How a Nanobody Meets a KH-Domain Protein: Side Chains at the Interface

The target is a KH domain-containing protein from the plant group Pentapetalae, annotated as ATP-dependent RNA helicase PRP5/DDX46/KHDC4; the sequence used may be one domain of it. KH domains are best known for binding RNA.

Target sequence: MNGGYGVEELEINDFPQNARWRLTRKETLAPISEWTGAAISTRGQYFAPGRIPGPGERKLYLFIEGPNEQSAKKAKSELKRVLEDIMKQTLQSASHPGKNNFIETRLPSENGHEVA

The binder is a nanobody, a single antibody domain that makes most of its contacts through three loops, CDR1, CDR2 and CDR3.

Starting nanobody sequence: QVQLQQSGGGLVQAGGSLRLSCAASGRTSDIYSTGWFRQAPGKEREFVGGINYNGSTITYADSVRGRFTISRDDAKATVYLQMNSLKPEDTAVYYCATSEADYGGDYEGAYDIWGQGTQVTVSS

Backbone model:
């Protein structure tokens, strides 16, 4: 039995709802899984601010498993980078009073995601 | 490209059970998570629970936790909502919806395709 199997975790519960959603889209996860060889899935449950996990419960996180430790660590690093980019776009939008600067954060989101 | 067909609703006495089905067809490889929502007359639609594609995360609203169970059958591309210990307050139209995100949660905007709705009526 070889100890090459790798596992990493990335907590995502406390990030904004749109960041959690953008990070877990297939357009985000599939390329990372493909070039790193790691499988990425969500686990745990979402806990709103002030809600405490009960026994056996965990806040929402990404579970990352790869054929070796390097695969899982590369995937975690890339996920952190993507999450950082998502958060930077949020800060850039906040610097424009009263408006979102859609051009700076343009998203291919015409697939019926306009709900509110 | 994805179509959802719901079934399994109806009238049941309080304390009873029902199982709702949400069968997907078409490009089912685009489904990364499925959520259940409900809307009672005169109320806003609310999240009931959800499951990601491999079942590694299953989430329930507090109002149904411990009474409802979500499961999946990959061979049939179907997600189930088992409803036990039903109360009159569970009376609503129930909707399933699918997302291309592994976690859609209670965010309705994450869900692209919605089923037609299934009426559940719980009498006292």

Residues are numbered sequentially along each chain, not by an antibody scheme. The site on the target combines a helical stretch (Q17 to A30, with R25 in a loop), a strand (I40 to R43) and nearby loops that include G44, Q45, Y46, R51 and L60. It is rich in positive charge, from R25, K26, R43 and R51, but it also offers the greasy or aromatic surfaces of W21, L29 and L60. In the starting model, the nanobody's D30 pairs with the target's K26 and its D62 with R51, while CDR2 and CDR3 hydrogen-bond along the strand and helix.

All structures here are modelled, and every change in binding comes from a computational model's scoring of those predicted interfaces, not from a measurement. Each variant is compared with the parent sequence, meaning the best one so far.

The first variant carries two CDR3 substitutions, A101→G and Y107→H. In the parent sequence, A101 rests against the target's R25, and Y107 lies against Q17 and W21. The variant is predicted to bind more weakly, so the parent sequence stays. The model gives no reliable placement for either new side chain. Glycine has no side chain with which to cover R25, which may contribute, but the two changes can't be separated.

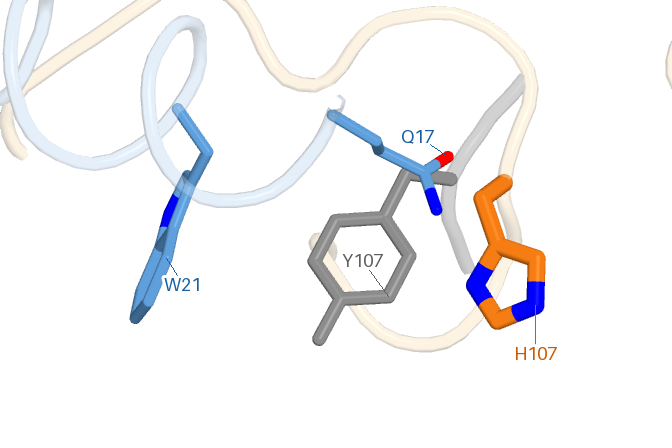
Y107→H beside the target's Q17 and W21, modelled on the parent's pose, with the old side chain in gray, the new one in orange and the target's residues in blue. Throughout, dashed lines are the polar contacts of just the one model drawn; only those that persist from model to model count as bonds in the text.

Next come N52→M in CDR2 with D102→N and D112→N in CDR3. N52 hydrogen-bonds to the target's T42, both side chain and backbone. D102 does the same, touches T42 closely, and also links backbone to backbone with T24. D112 has no lasting contact. By the model, this variant is much less likely to bind, and the parent sequence is kept. The new contacts can't be read with confidence. Methionine can't replace asparagine's hydrogen bonds, a probable part of the loss.

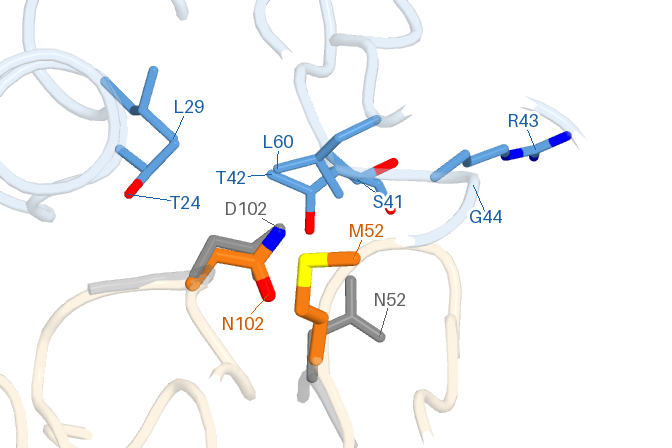
D102→N and N52→M, modelled on the parent's pose, near the target's T24, L29, S41, T42, R43, G44 and L60.

The next variant pairs S56→G in CDR2 with D102→G in CDR3. S56 hydrogen-bonds through its side chain to the backbone of the target's T42 and touches R43; D102 makes the T24 and T42 contacts already described. The variant ranks worse in the predictions, and the parent sequence is unchanged. Its interface is too uncertain to interpret in detail, but glycine removes both side chains, and with them any side-chain hydrogen bond to T42.

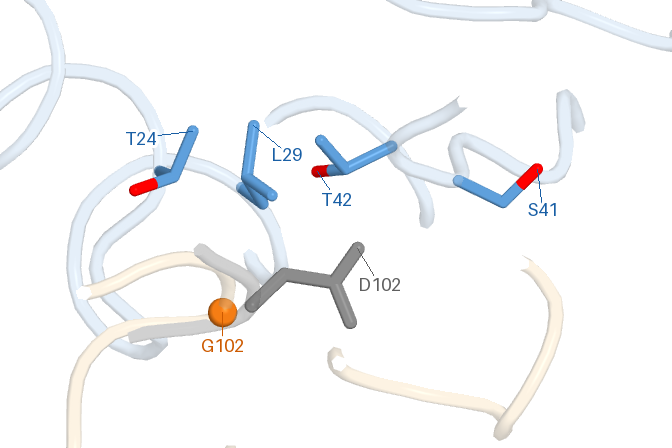
D102→G near the target's T24, L29, S41 and T42.

T59→E in CDR2 is then combined with D112→Q in CDR3. T59 only grazes the target's G44 and Q45, and D112 has no steady partner. Predicted affinity is lower, and the substitutions are not carried forward. No dependable pose shows what E59 or Q112 does, and the slight contacts of the old residues don't explain the drop.

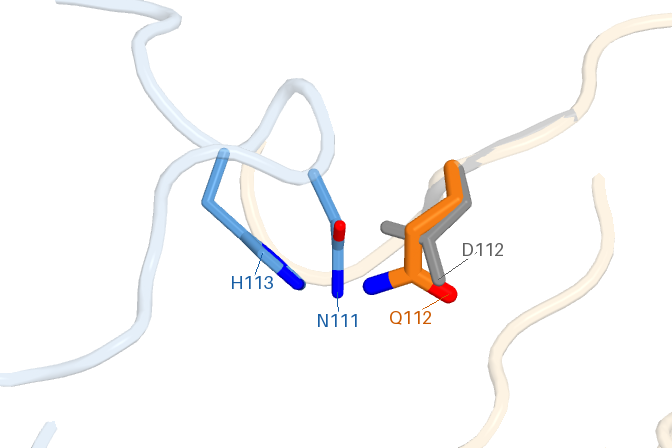
D112→Q, modelled on the parent's pose, with the target's N111 and H113 drawn.

The following variant has D30→N in CDR1 and A101→G in CDR3. D30 forms a salt bridge with the target's K26, and A101 sits against R25. The variant is predicted to bind more weakly than the parent sequence, which remains in place. Neither replacement is placed with confidence. Asparagine is neutral, so it can't keep the charge pairing with K26, a likely contributor alongside whatever the glycine does.

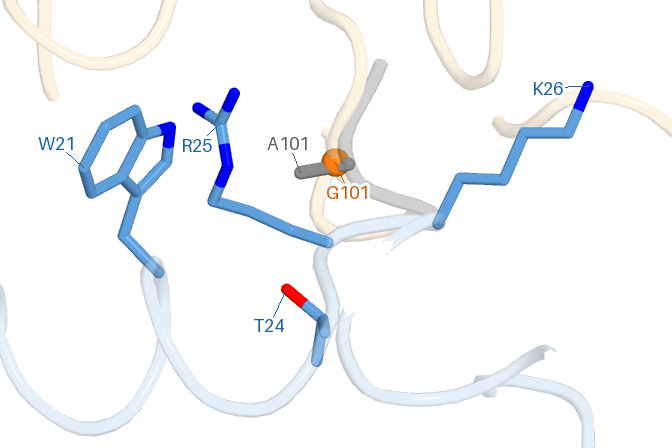
A101→G near the target's W21, T24, R25 and K26.

Now Y107→S and G109→H change CDR3 together. Y107 lies on the target's Q17 and W21, whereas G109 has no steady contact. The model sees practically no difference in binding, so the parent sequence stays as it was. The pose shifts, and neither S107 nor H109 holds a lasting contact. A101 now reaches W21, and the backbone of A110 hydrogen-bonds to W21. These new contacts may offset the lost tyrosine ring.

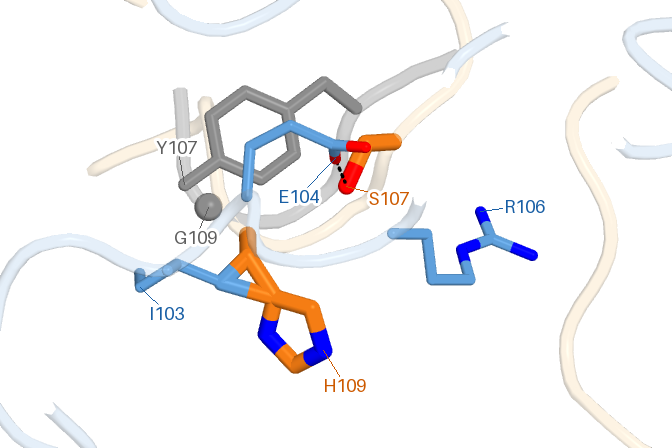
Y107→S and G109→H, with the parent's nanobody laid onto the new pose and the target's I103, E104 and R106 drawn.

In CDR3, A101→G is next joined by D102→Y. A101 covers part of the target's R25, and D102 supplies the links to T24 and T42. The substitutions are predicted to diminish binding greatly, and the parent sequence is retained. The modelled contacts aren't trustworthy enough to describe. Tyrosine is much larger than aspartate and carries no charge, so it is probably a poor stand-in at position 102, though the glycine may also matter.

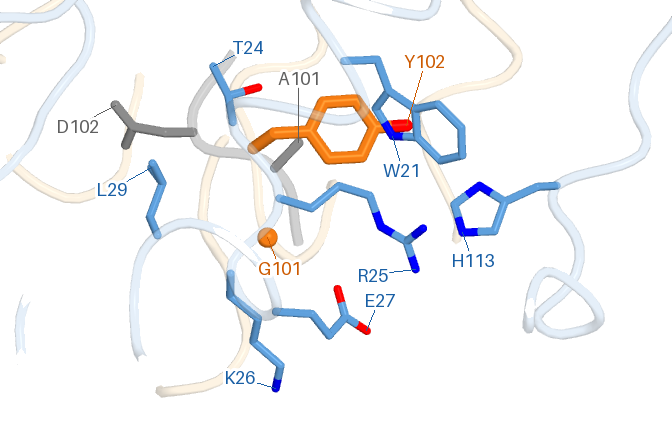
D102→Y and A101→G, modelled on the parent's pose, near the target's W21, T24, R25, K26, E27, L29 and H113.

Another CDR3 pair is D102→S with Y107→F. D102 bonds to the target's T24 and T42; Y107 rests on Q17 and W21. This variant ranks worse by prediction, leaving the parent sequence in place. The new interface is unclear. Serine is polar but shorter than aspartate and uncharged, which may weaken the hold on T42, while the effect of F107 can't be isolated.

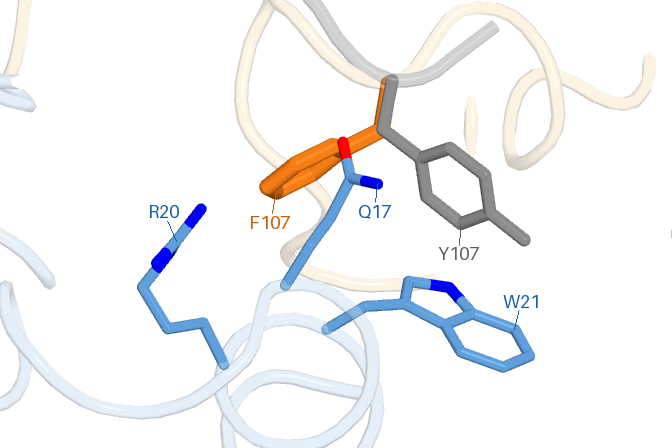
Y107→F, modelled on the parent's pose, near the target's Q17, R20 and W21.

The next variant combines Y32→W in CDR1 with E100→D in CDR3. Y32 lies against the target's K26, and E100 links to K26 backbone to backbone. The variant is predicted to bind more tightly, and both substitutions are carried forward. W32 covers L29 as well as K26, and D100 keeps the backbone link while adding a salt bridge with R25. The larger aromatic surface and the new charge pairing both plausibly help, but their shares are unknown.

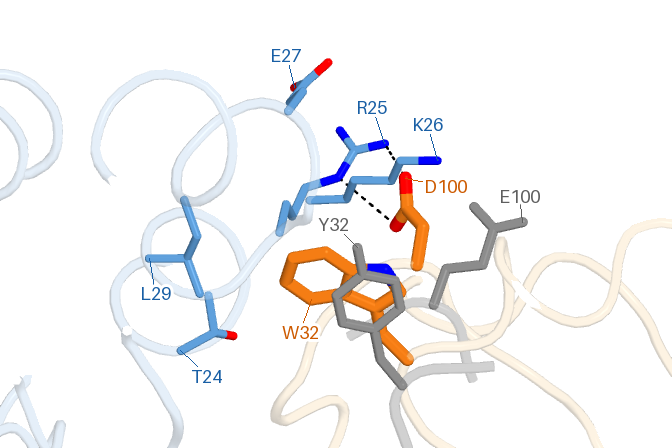
E100→D and Y32→W near the target's T24, R25, K26, E27 and L29.

In CDR2, N54→D now accompanies S56→E. N54 merely brushes the target's S41, and S56 hydrogen-bonds to the backbone of T42. Predicted affinity is much higher, and the parent sequence now includes both substitutions. D54 forms a salt bridge with R43, and E56 lies against that same arginine, although T57 loses hydrogen bonds to T42 and R43. Adding negative charge beside R43 is the likeliest reason, without showing which substitution matters more.

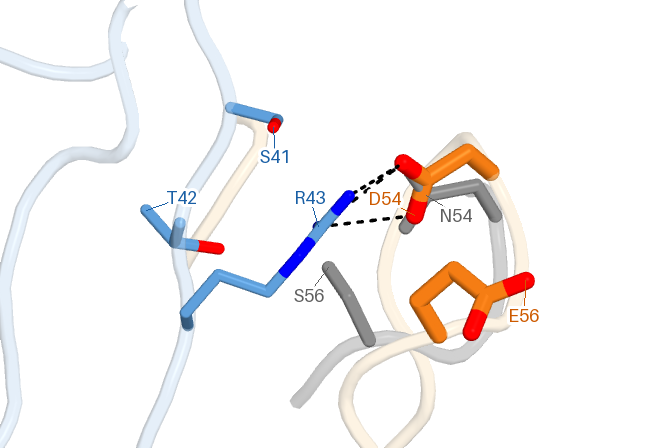
S56→E and N54→D near the target's S41, T42 and R43.

The next pair is T57→I in CDR2 and D102→Y in CDR3. T57 hydrogen-bonds through its side chain to the backbone of the target's T42, and D102 holds both T24 and T42. By the model, the variant is far less likely to bind, so neither substitution is kept. I57 touches T42 and R43, while Y102 keeps its backbone link to T24 and moves onto L29. W32 loses L29, and E56 loses R43. The missing hydrogen bonds to T42 probably cost more than the added greasy contact returns.

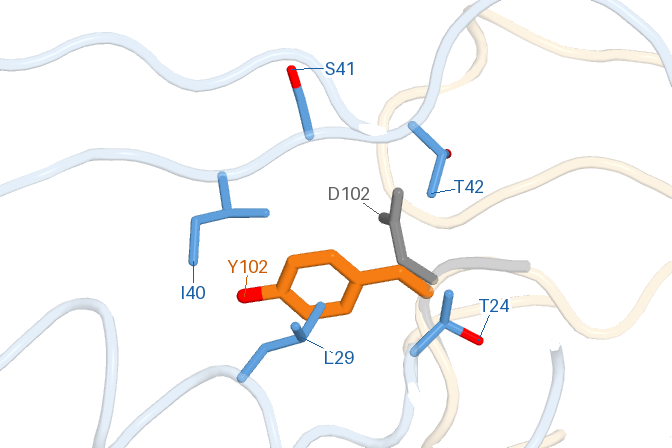
D102→Y near the target's T24, L29, I40, S41 and T42.

W32→D in CDR1 and T59→H in CDR2 follow. W32 covers the target's K26 and L29, and T59 has only marginal contact with G44 and Q45. This variant is predicted to bind much more weakly, and the parent sequence is left unchanged. D32 hardly meets K26, and H59 only skims Q45 and Y46. Aspartate lacks the broad aromatic surface of tryptophan, a plausible main cause, though H59 can't be ruled out.

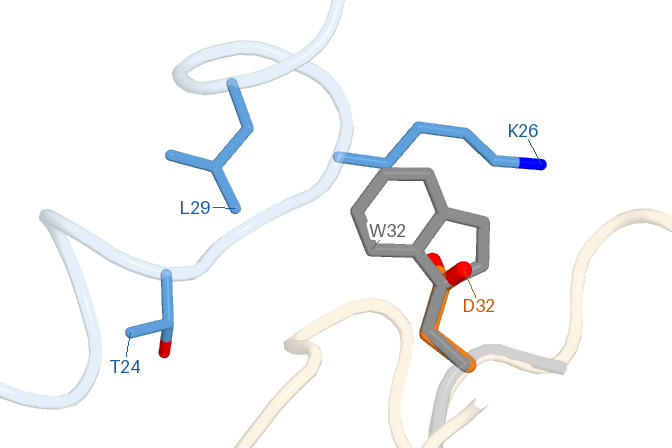
W32→D near the target's T24, K26 and L29.

E56→D in CDR2 is then paired with D100→S in CDR3. E56 lies against the target's R43, while D100 has a salt bridge with R25 and a backbone link to K26. The model ranks this variant much worse, and the parent sequence stands. D56 does form a salt bridge with R43, and S100 keeps the backbone link and touches K26. Serine, however, makes no polar side-chain contact to replace the lost pairing with R25, which may explain part of the fall.

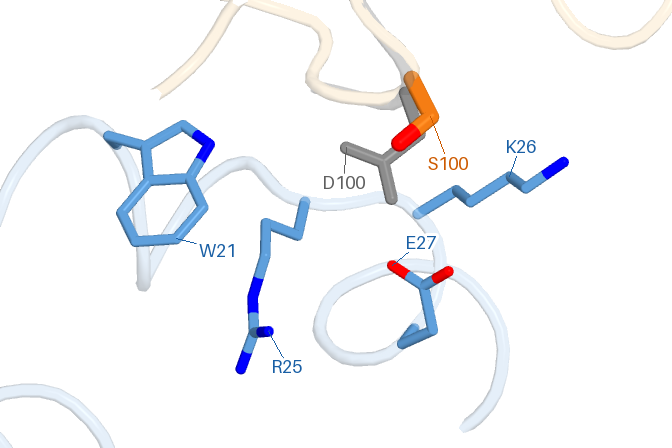
D100→S near the target's W21, R25, K26 and E27.

Three substitutions come next: E56→L in CDR2, with D100→N and A110→K in CDR3. E56 touches the target's R43, D100 holds R25 and K26, and A110 sits against W21. The variant is predicted to bind more tightly, and all three are carried forward. L56 still covers R43. N100 keeps the backbone link to K26 but trades the R25 salt bridge for a hydrogen bond to E27. K110 stays on W21 and hydrogen-bonds to N18. Elsewhere, D54 gains a hydrogen bond to S41, the backbone of D102 gains one to T42, and Y103 moves from T24 toward Q45. The new polar contacts may explain the gain, but no single substitution earns the credit.

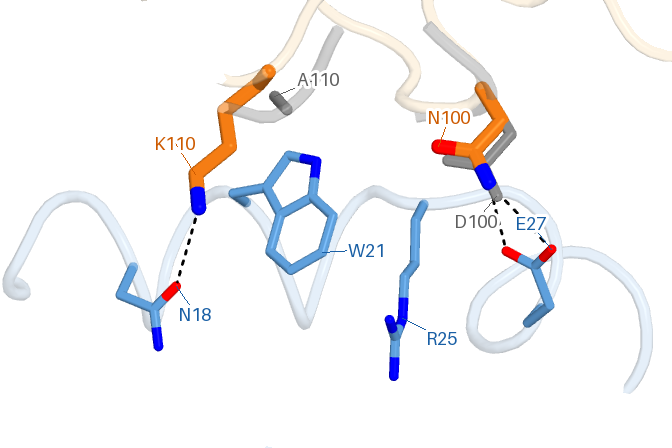
D100→N and A110→K near the target's N18, W21, R25 and E27.

Two CDR3 neighbors change next, D102→E and Y103→Q. D102 bonds to the target's T24 and T42. Y103 lies among T42, Q45, Y46 and L60, and its side chain hydrogen-bonds to the backbone of Y46. The pair is predicted to diminish binding severely, and the parent sequence is kept. No firm new contacts can be assigned. Glutamate keeps the charge but is longer, and glutamine has no aromatic ring, so either could disturb this close fit.

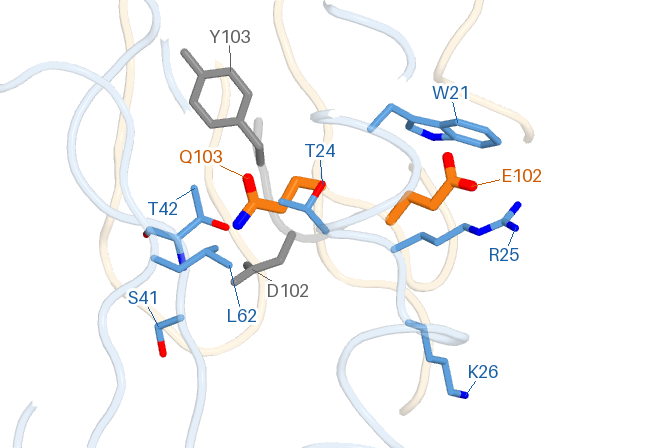
D102→E and Y103→Q, modelled on the parent's pose, near the target's W21, T24, R25, K26, S41, T42 and L62.

T57→I in CDR2 is next tried with Y103→R in CDR3. T57 hydrogen-bonds to the backbone of the target's T42 and to R43, which it also touches; Y103 fills the area around T42, Q45, Y46 and L60. Predicted affinity is far lower, so the parent sequence remains. The new pose is unreliable. Isoleucine can't form side-chain hydrogen bonds and arginine has no aromatic ring, so both positions probably lose something useful.

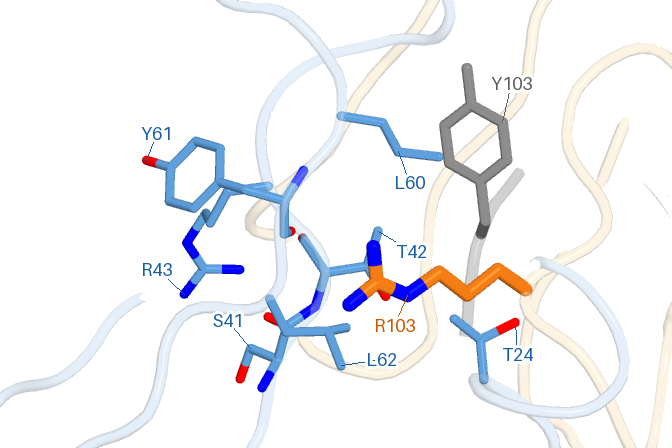
Y103→R, modelled on the parent's pose, near the target's T24, S41, T42, R43, L60, Y61 and L62.

The next variant carries W32→Y in CDR1 with N100→D and D102→Y in CDR3. W32 covers the target's K26, L29 and A30; N100 bonds to K26 and E27; D102 holds T24 and T42. The model expects much weaker binding, and none of the three is adopted. Their contacts can't be resolved with confidence. The bulky, uncharged tyrosine at 102 is a reasonable suspect, but the smaller aromatic at 32 and the restored charge at 100 may also contribute.

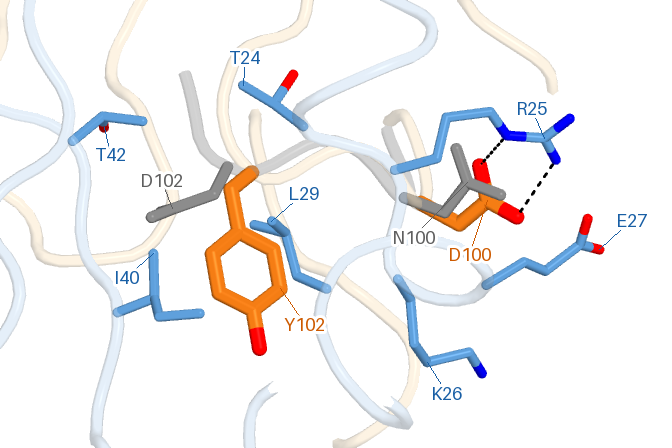
D102→Y and N100→D near the target's T24, R25, K26, E27, L29, I40 and T42.

Finally, S29→T in CDR1 is combined with Y103→F in CDR3. S29 only skirts the target's K26, while Y103 touches T42, Q45, Y46 and L60 and hydrogen-bonds to the backbone of Y46. This variant ranks far worse by prediction, and the parent sequence is unchanged. T29 behaves much as S29 did. F103 touches T24 and L60 but loses T42, Q45 and Y46, and D54 loses its hydrogen bond to S41. Phenylalanine lacks tyrosine's hydroxyl, so the lost hydrogen bond to Y46 is a likely factor.

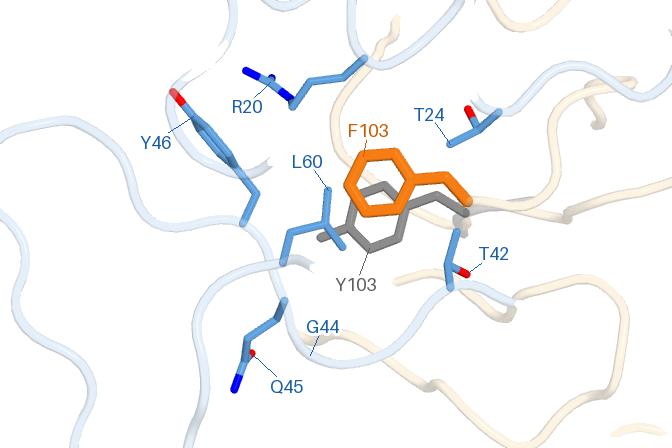
Y103→F near the target's R20, T24, T42, G44, Q45, Y46 and L60.

The overall best is therefore the variant that brought in L56, N100 and K110, on top of the earlier W32 and D54. It is predicted to bind far more tightly than the starting nanobody, and its modelled interface is confident.

Final nanobody sequence: QVQLQQSGGGLVQAGGSLRLSCAASGRTSDIWSTGWFRQAPGKEREFVGGINYDGLTITYADSVRGRFTISRDDAKATVYLQMNSLKPEDTAVYYCATSNADYGGDYEGKYDIWGQGTQVTVSS

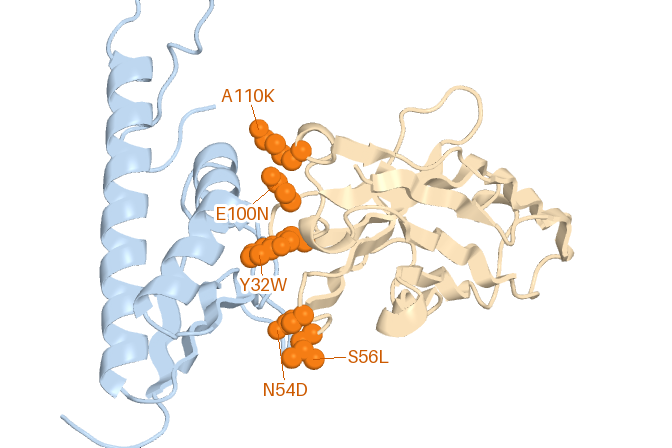
The whole final complex, with the target in pale blue, the nanobody in pale orange and the side chains that differ from the start as orange spheres.

What does this target want from a binder? Above all, the predictions favor aspartate at position 102, where it reaches the target's T24 and T42. Asparagine, glycine, serine, tyrosine and glutamate all appear there only in variants that rank worse, which suggests that both charge and size matter, although every one of them came with another change. Next to it, tyrosine at 103 looks equally hard to replace: glutamine, arginine and phenylalanine all accompany large predicted losses, so the position seems to need both a ring and a hydroxyl.

Around the target's K26 and L29, the predictions favor a broad aromatic at 32, with tryptophan the best seen, and an acid at 30 to pair with K26. Near R43, they favor aspartate at 54 and a hydrogen-bonding threonine at 57. Position 56 is less clear, since glutamate and then leucine both arrive in improved variants, so charge there isn't essential. At 100, asparagine fits the final interface beside K26 and E27, and at 110 a lysine can reach N18 while staying on W21.

The things to avoid are bulky or neutral replacements at 102, loss of the ring or hydroxyl at 103, a small acid at 32 and a purely greasy side chain at 57. Glycine at 101 is also best avoided, though its own effect was never isolated. Position 107 may be more forgiving, because serine there, alongside histidine at 109, leaves predicted binding about the same. Positions 59 and 112 call for caution: their contacts are slight or absent, yet every variant that changes them ranks worse, always with other substitutions present.